# Fitting a minibinder to an arginine-rich surface of a UPF0235 protein

An arginine on one of the target's strands stands out at this site, within reach of two binder helices. Three more arginines and two aspartates lie around it. The target is the bacterial UPF0235 protein HY329_02040, and the binder is a 94-residue helical minibinder.

Target sequence: MTAHLDVRVQPGAKRESVTAQPDGSLRVSVRAPALEGRANRAVEELLAKTLGIPRSRVRIIRGESARQKVVEVETLDAEECLRRIGS

Starting binder: MSVKEEVDEGLDFIDDQLDFLEEAGMVKPLKDEYIALQRQIFRLVRNADKMTDEELRREFYEILRDFYAFFMRVLEAQERKEEGGEEEEEEENQ

Here is the predicted structure of the unmutated complex.
């Protein structure tokens, strides 16, 4: 079971957060700066923590250099991901 | 420079402008249009590896056109705020 989530990243934020948007995408704010490897790793780590799953099950698969990213999550479907984030 | 690289650079430019407008609080009155533009960008990002160069260019130029339209509407909304502020005082004297 695999979900593909549309994620828009805000790097260099004062507070970290994961928020569901009305269109079903996620807004993800991380403290890590927009130095490519750092923000991406922070996004994967924050999503894994928020969803309550191992870090290895969260992977950016598209948009590595864009603020709009597609994130693959293993073992959950998209509905369950959104339920965990909205709670 | 390849078409993919041109598109990546163009999206980077658009992203910089969108982040600036959002951080400045200028997106709020046009939130639905902002979301629609983000969906267009997500669609391109999601499908880019399956697209021909022609499809990439076409999709990107549609995004660029819609970005310019969005940007102009943001500017118009800012001008209306400045004019609206002046109207607030005028009727108290009559």
């Amino acid at each position: 079971m695999t979900a593909h989530l549309d994620v828009r990243v805000q790097p260099g934020a004062k507070r970290e957060s994961v928020t569901a948007q009305p269109d079903g995408s996620l807004r993800v704010s991380v403290r890590a700066p927009a130095l490519e490897g750092r923000a991406n790793r922070a996004v994967e780590e924050l999503l894994a923590k928020t969803l309550g799953i191992p870090r290895s099950r969260v992977r950016i698969i598209r948009g590595e250099s864009a603020r709009q990213k597609v994130v693959e999550v293993e073992t959950l479907d998209a509905e369950e991901c959104l339920r965990r984030i909205g709670s | 420079m390849s078409v993919k690289e041109e598109v990546d650079e163009g999206l980077d430019f658009i992203d910089d402008q969108l982040d600036f407008l959002e951080e400045a609080g200028m997106v709020k009155p046009l939130k639905d249009e902002y979301i629609a533009l983000q969906r267009q960008i997500f669609r391109l990002v999601r499908n880019a590896d399956k697209m021909t160069d022609e499809e990439l260019r076409r999709e990107f130029y549609e995004i660029l056109r819609d970005f310019y339209a969005f940007f102009m509407r943001v500017l118009e909304a800012q001008e209306r705020k400045e004019e609206g502020g002046e109207e607030e005082e005028e009727e108290e004297n009559q």

That arginine is the target's Arg8. At the start, acidic residues on binder helix 1 pair with it and with target Arg27 and Arg67, while helix 2 lies across the strands, from target Asp23 to Arg62. Every structure and verdict here is a computational prediction, and none comes from an experiment. Each round makes one or more replacements in the incumbent, the best binder so far, and compares the result with it.

## Round 1: R39Y

Q: What happens when Arg39 on binder helix 2 becomes tyrosine?

A: R39Y is predicted to be very harmful. Arg39 only grazes target Asp23, yet the variant has no reliable placement on the target. Losing a positive charge near that aspartate may matter, though so faint a contact hardly explains the size of the effect. Arg39 stays.

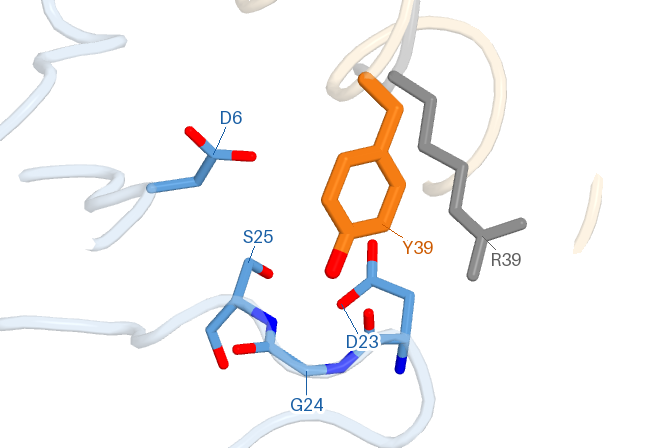
R39Y near target Asp23 and Ser25, with the old side chain gray, the new one orange and target residues blue. These views use one predicted model apiece and draw its polar contacts as dashes; the text follows the consensus of the predictions, so the two can differ.

## Round 2: R46K

Q: How does lysine compare with Arg46 on binder helix 2?

A: R46K is predicted to be neutral. Both form a salt bridge with target Asp6, pack against target Val70 and make a backbone hydrogen bond to target Arg62. Either long, positive side chain seems to serve, and the incumbent keeps its arginine.

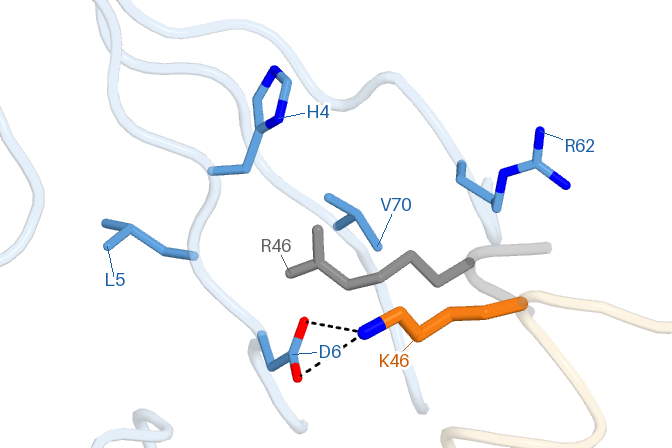
R46K beside target Asp6, Arg62 and Val70.

## Round 3: D12Q

Q: What follows if Asp12 on binder helix 1 becomes glutamine?

A: D12Q is predicted to be harmless, with no gain. Asp12 only brushes target Arg67, and glutamine makes no lasting contact. Binder Asp15 gains salt bridges to target Arg8 and Arg67, and binder Ile35 reaches target Pro22, while binder Gln38 loses its hydrogen bond to target Gln68. These shifts apparently balance, and Asp12 remains.

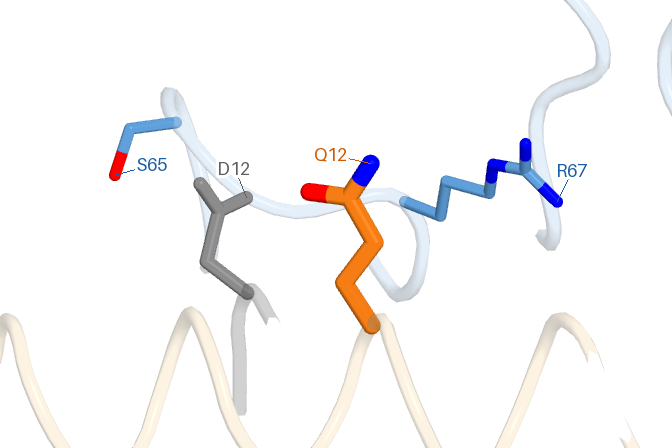
D12Q near target Ser65 and Arg67.

## Round 4: D19E+I35K+V45E

Q: How does the binder fare with D19E on helix 1 and I35K and V45E on helix 2?

A: The trio is predicted to weaken binding greatly. In the incumbent, Asp19 bridges target Arg8 and Arg67, Ile35 packs against target Asp23, and Val45 against target Arg62. The variant finds no dependable pose. Its new charges look complementary, but they cost two hydrophobic side chains. No single replacement can be blamed, and all are dropped.

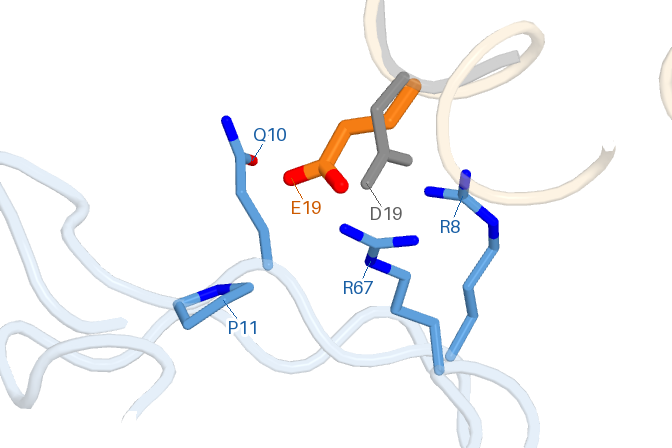
D19E with target Arg8, Gln10, Pro11 and Arg67.

## Round 5: F42Q

Q: What does glutamine do in place of Phe42 on binder helix 2?

A: F42Q is predicted to be deleterious. The ring covers target Asp6, Val7, Arg8 and Gln68, and without it the binder's position becomes uncertain. Even polar residues have carbon stretches that can pack against a flat ring, and glutamine probably covers them poorly. Phe42 stays.

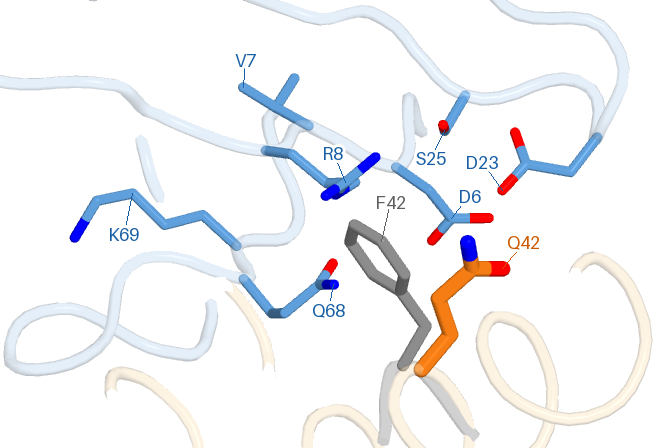
F42Q over target Asp6, Val7, Arg8 and Gln68.

## Round 6: D15M

Q: And if Asp15 on binder helix 1 becomes methionine?

A: D15M is predicted to strengthen binding greatly. Aspartate packs against target Arg67 and hydrogen-bonds to target Gln68, whereas methionine lies against target Arg8 and Gln68. Its flexible, nonpolar chain plausibly suits their carbon stems and is easier to bury than a charge.

The surrounding contacts shift too. Binder Asp8 now touches target Ala66, binder Asp12 packs against target Arg67, and binder Asp16 pairs with target Arg8. Binder Glu22 loses its salt bridges to target Arg8 and Arg27, and binder Tyr34 its hydrogen bond to target Arg8. This variant becomes the incumbent.

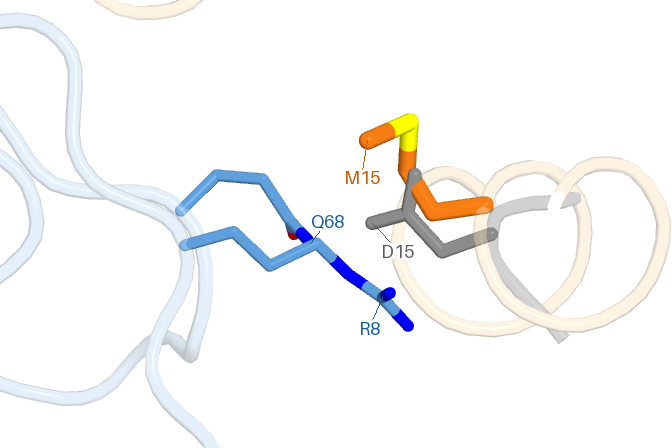
D15M beside target Arg8 and Gln68.

## Round 7: D8M

Q: What does the same replacement do at Asp8 of binder helix 1?

A: D8M is predicted to be strongly deleterious. Asp8 rests against target Ala66, and with methionine no convincing complex emerges. That contact alone does not explain the loss, although a negative charge may be useful near the arginine-bearing loop. Asp8 is kept.

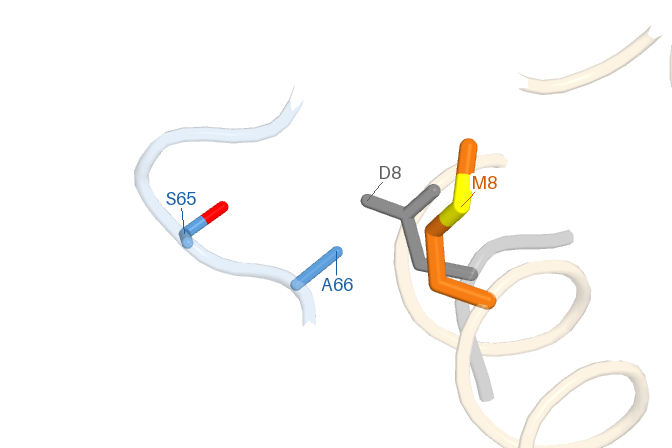
D8M near target Ser65 and Ala66.

## Round 8: F42W

Q: How does tryptophan compare with the binder's Phe42?

A: F42W is predicted to be beneficial. In the incumbent, phenylalanine packs against target Asp6, Val7, Ser25 and Gln68. Tryptophan keeps these and also reaches target Arg8. Together with the glutamine result, this suggests that the patch favors a broad aromatic face. Trp42 joins Met15 in the new incumbent.

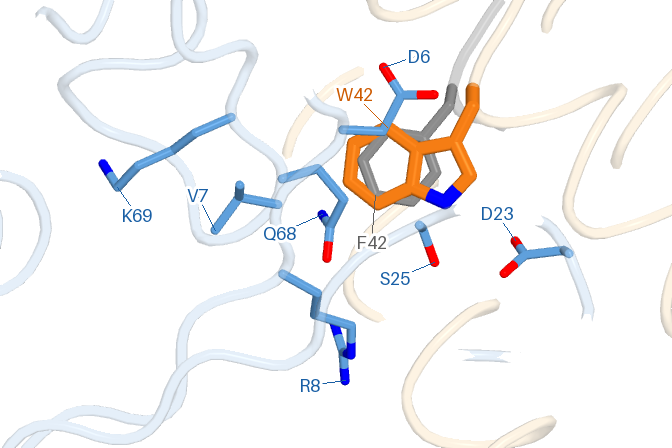
F42W over target Asp6, Val7, Arg8, Ser25 and Gln68.

## Round 9: M26A+W42F+E79A

Q: What comes of combining W42F with M26A in a binder loop and E79A on helix 3?

A: The combination is predicted to be very harmful. Positions 26 and 79 make no persistent target contact before or after, and phenylalanine touches the same residues as tryptophan here. Binder Asp12, however, loses the salt bridges it now makes with target Arg8 and Arg67. The smaller ring probably contributes, but the alanines could also affect the binder's fold. The incumbent stands.

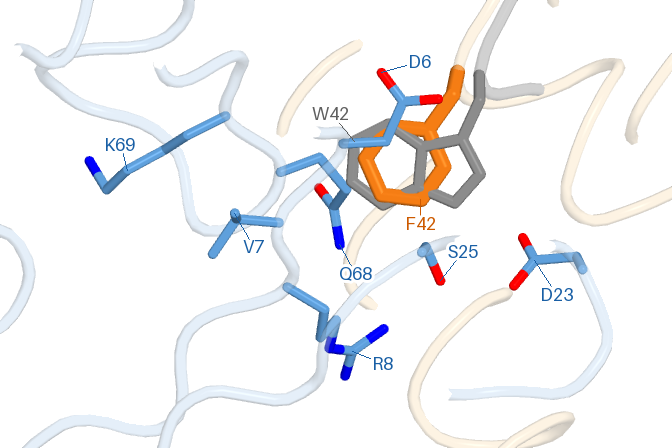
W42F with target Asp6, Val7, Arg8, Ser25 and Gln68.

## Round 10: E82L

Q: What is the effect of leucine in place of Glu82 on binder helix 3?

A: E82L is predicted to be neutral. Neither side chain engages the target steadily, which probably explains why exchanging a charge for a hydrophobic group changes little. Glu82 remains.

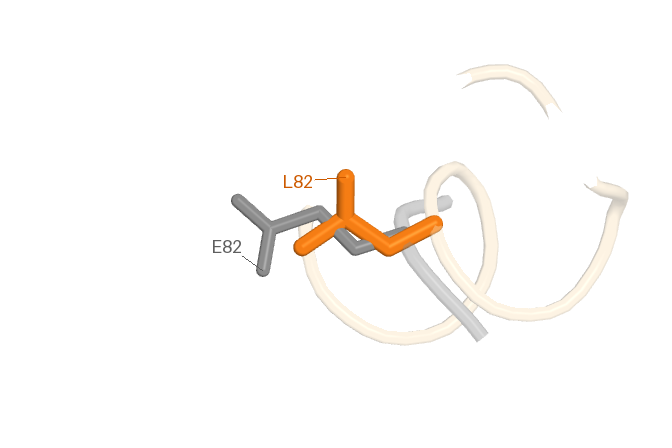
E82L, with no target residue near enough to be drawn.

## Round 11: R46H

Q: How does histidine fare in place of the binder's Arg46?

A: R46H is predicted to weaken binding sharply. Arginine forms a salt bridge with target Asp6 and hydrogen-bonds to the backbone of target His4. Histidine loses both, although it hydrogen-bonds to Asp6, touches target Val70 and keeps the backbone bond to target Arg62. Binder Asp49 and Lys50 also lose contacts with that arginine. Since lysine is tolerated, the shorter, mostly uncharged histidine probably lacks the needed reach and charge. Arg46 stays.

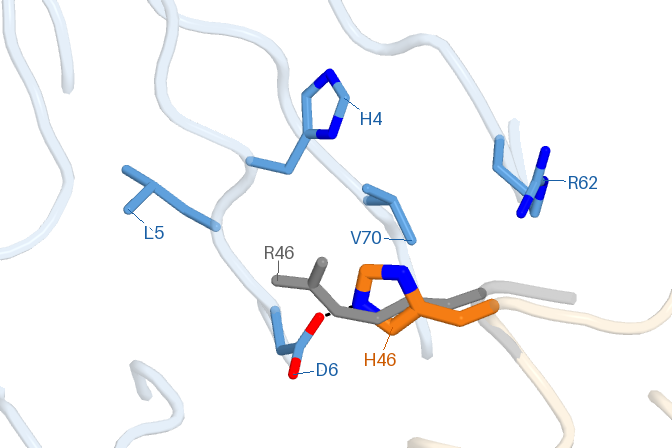
R46H beside target His4, Asp6, Arg62 and Val70.

## Round 12: K50E

Q: What happens when Lys50, in the binder loop after helix 2, reverses its charge?

A: K50E is predicted to be harmless, but no better. Lysine sits near the like-charged target Arg62, and glutamate forms a salt bridge with it, while binder Asp49 stops packing there. An exposed ion pair often gains little because water competes for both partners. The incumbent is unchanged.

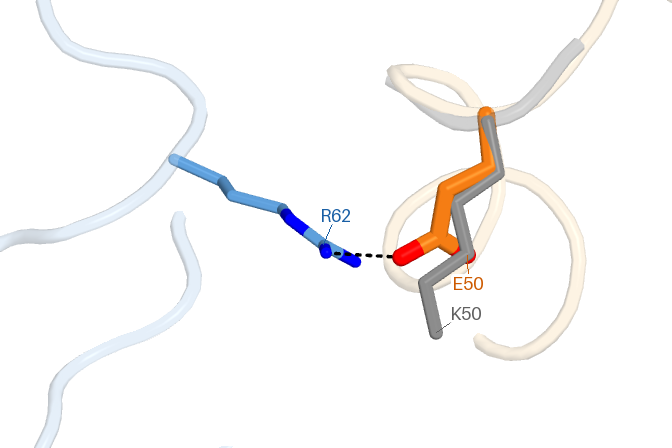
K50E next to target Arg62.

## Round 13: Q38K+K50E+E83A

Q: What if K50E comes with Q38K on binder helix 2 and E83A on helix 3?

A: This set is predicted to be helpful. Lys38 packs against target Asp23 as glutamine does, but brings a complementary charge. Glu50 again pairs with target Arg62 as binder Asp49 loses its packing, and position 83 has no steady target contact. Because K50E alone is neutral, Lys38 is a plausible contributor, though it is never tested by itself. All three enter the incumbent.

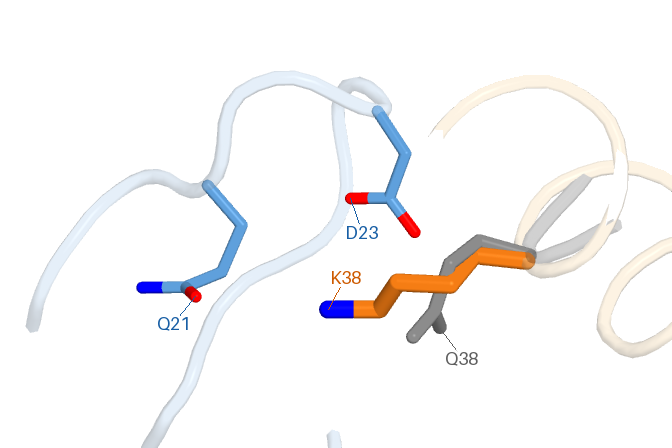
Q38K near target Gln21 and Asp23.

## Round 14: E50Q

Q: What does glutamine do in place of the binder's Glu50?

A: E50Q is predicted to be neutral. The salt bridge to target Arg62 disappears with nothing in its place. Positive, negative and uncharged residues perform alike here, so this pairing appears dispensable. Glu50 is retained.

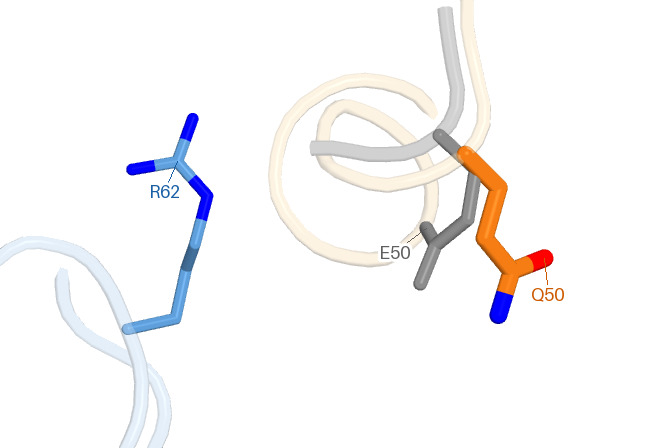
E50Q next to target Arg62.

## Round 15: D8E+I35F+K38Y

Q: How does the binder respond to D8E on helix 1 with I35F and K38Y on helix 2?

A: Together they are predicted to be highly deleterious. Glu8 still touches target Ala66, and Phe35 still packs against target Pro22 and Asp23. Tyr38 leaves Asp23 to hydrogen-bond with target Arg27. Binder Asp12 gains a backbone hydrogen bond to target Arg8, but binder Arg39 loses its bond to the backbone of target Asp23. A looser grip on that loop may be responsible, though the replacements cannot be separated. None is kept.

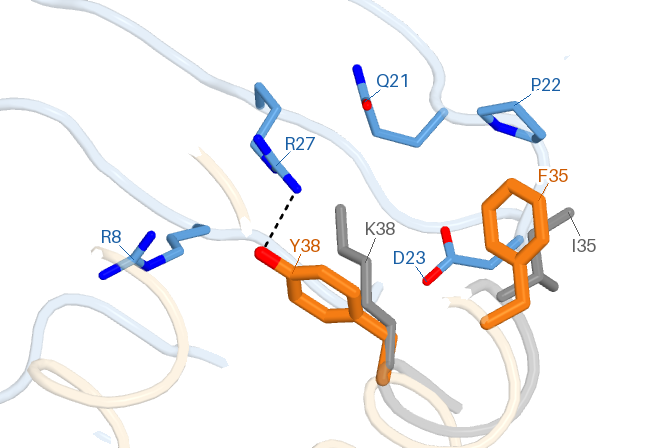
I35F and K38Y around target Pro22, Asp23 and Arg27.

## Round 16: E23D+K38H+W42Y

Q: What about E23D on binder helix 1 with K38H and W42Y on helix 2?

A: The variant is predicted to weaken binding substantially. The binder's new Asp23 gains a salt bridge to target Arg27, His38 still touches target Asp23, and binder Asp49 packs against target Arg62. Tyr42 hydrogen-bonds to the backbone of target Val7 and Arg8, but lacks tryptophan's packing on target Arg8 and Ser25 and its hydrogen bond to target Asp23. Reduced coverage and the loss of lysine's charge may both outweigh the new bonds. The incumbent holds.

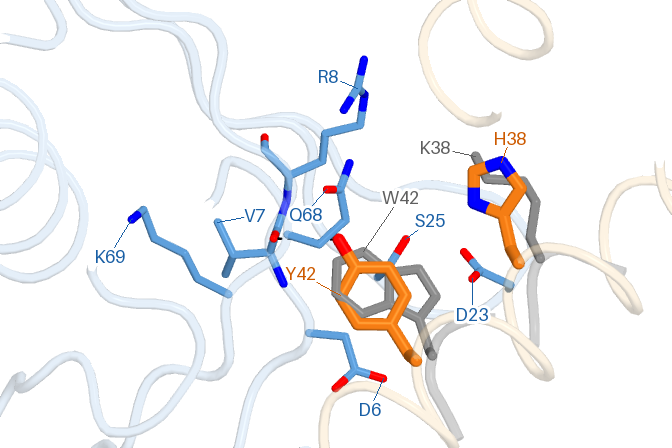
W42Y and K38H with target Val7, Arg8, Asp23 and Ser25.

## Round 17: L11N+K38E+D49N

Q: What results from L11N on binder helix 1, K38E on helix 2 and D49N in the following loop?

A: A strongly harmful effect is predicted. In the incumbent, Leu11 skims target Gln68, Lys38 touches target Asp23, and Asp49 pairs with target Arg62. The variant cannot be placed with confidence. Glu38 could repel the aspartate, Asn49 cannot form a salt bridge, and Asn11 might unsettle its helix, so the cause remains open. All three are discarded.

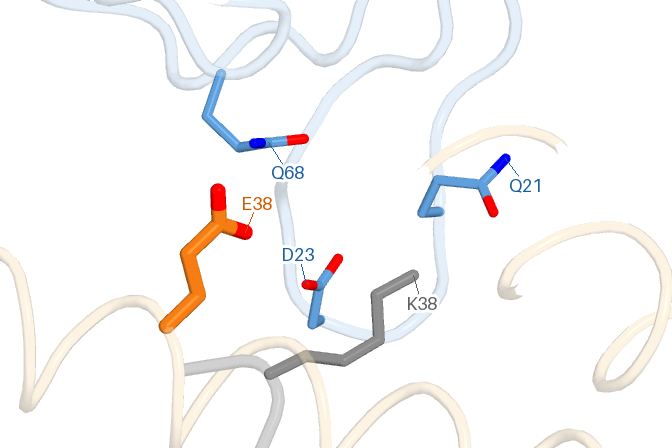
K38E with target Gln21, Asp23 and Gln68.

## Round 18: D12W

Q: How does tryptophan compare with Asp12 on binder helix 1?

A: D12W is predicted to be very deleterious. Tryptophan packs against target Arg8 and Arg67 but gives up aspartate's salt bridges to both, and binder Asp16 loses its bridge to Arg67. Glutamine is tolerated in round 3, when this position barely meets the target, so the charge may matter only in the later arrangement, or the ring may be too bulky. Asp12 stays.

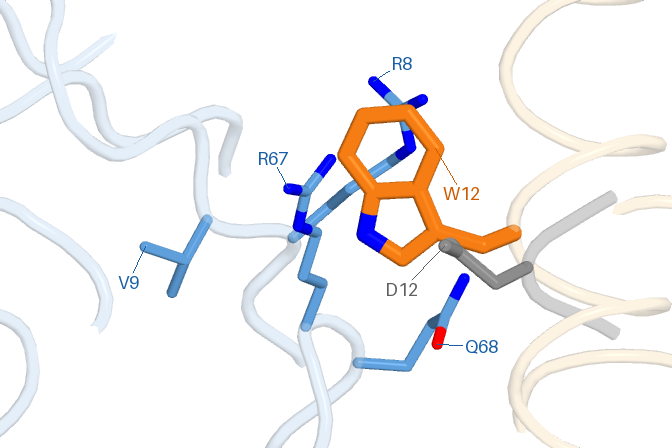
D12W beside target Arg8 and Arg67.

## What the target wants from a binder

The best design overall comes from round 13 and carries D15M+Q38K+F42W+K50E+E83A. Its interface is modelled with confidence, and it is predicted to bind far better than the starting binder.

Final binder: MSVKEEVDEGLDFIMDQLDFLEEAGMVKPLKDEYIALKRQIWRLVRNADEMTDEELRREFYEILRDFYAFFMRVLEAQERKEAGGEEEEEEENQ

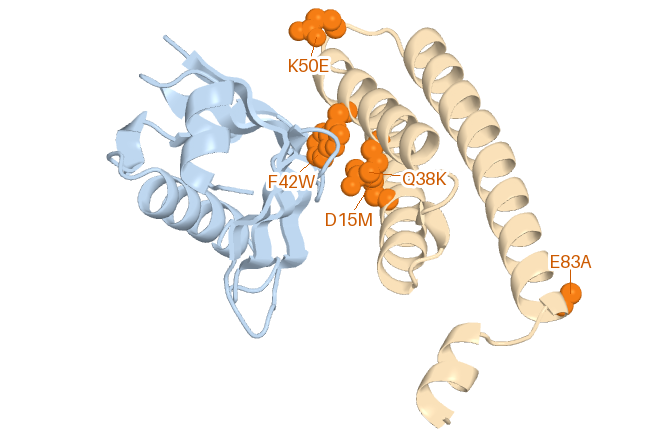
The whole final complex, with the target pale blue, the binder pale orange and side chains that differ from the start as orange spheres.

The predictions favor a nonpolar center surrounded by matched charges. At the center, binder position 15 suits a flexible hydrophobic chain such as methionine, and position 42 a broad aromatic, with tryptophan the best tried. Both pack against target Arg8 and Gln68.

On binder helix 1, the favored design has Asp12, Asp16 and Asp19 facing target Arg8, Arg27 and Arg67, and Asp8 beside target Ala66. On helix 2, position 46 calls for a long positive side chain to meet target Asp6. Binder Arg39 and, less certainly, Lys38 suit the loop around target Asp23. Binder Ile35, Val45 and Asp49 also make contacts, but are never tested singly, while positions 50 and 82 tolerate the changes tried.

The predictions argue against glutamine at binder position 42, histidine at 46, tyrosine at 39, and large hydrophobic residues in place of Asp8 or Asp12. They also show that an added salt bridge or hydrogen bond does not by itself make a better design.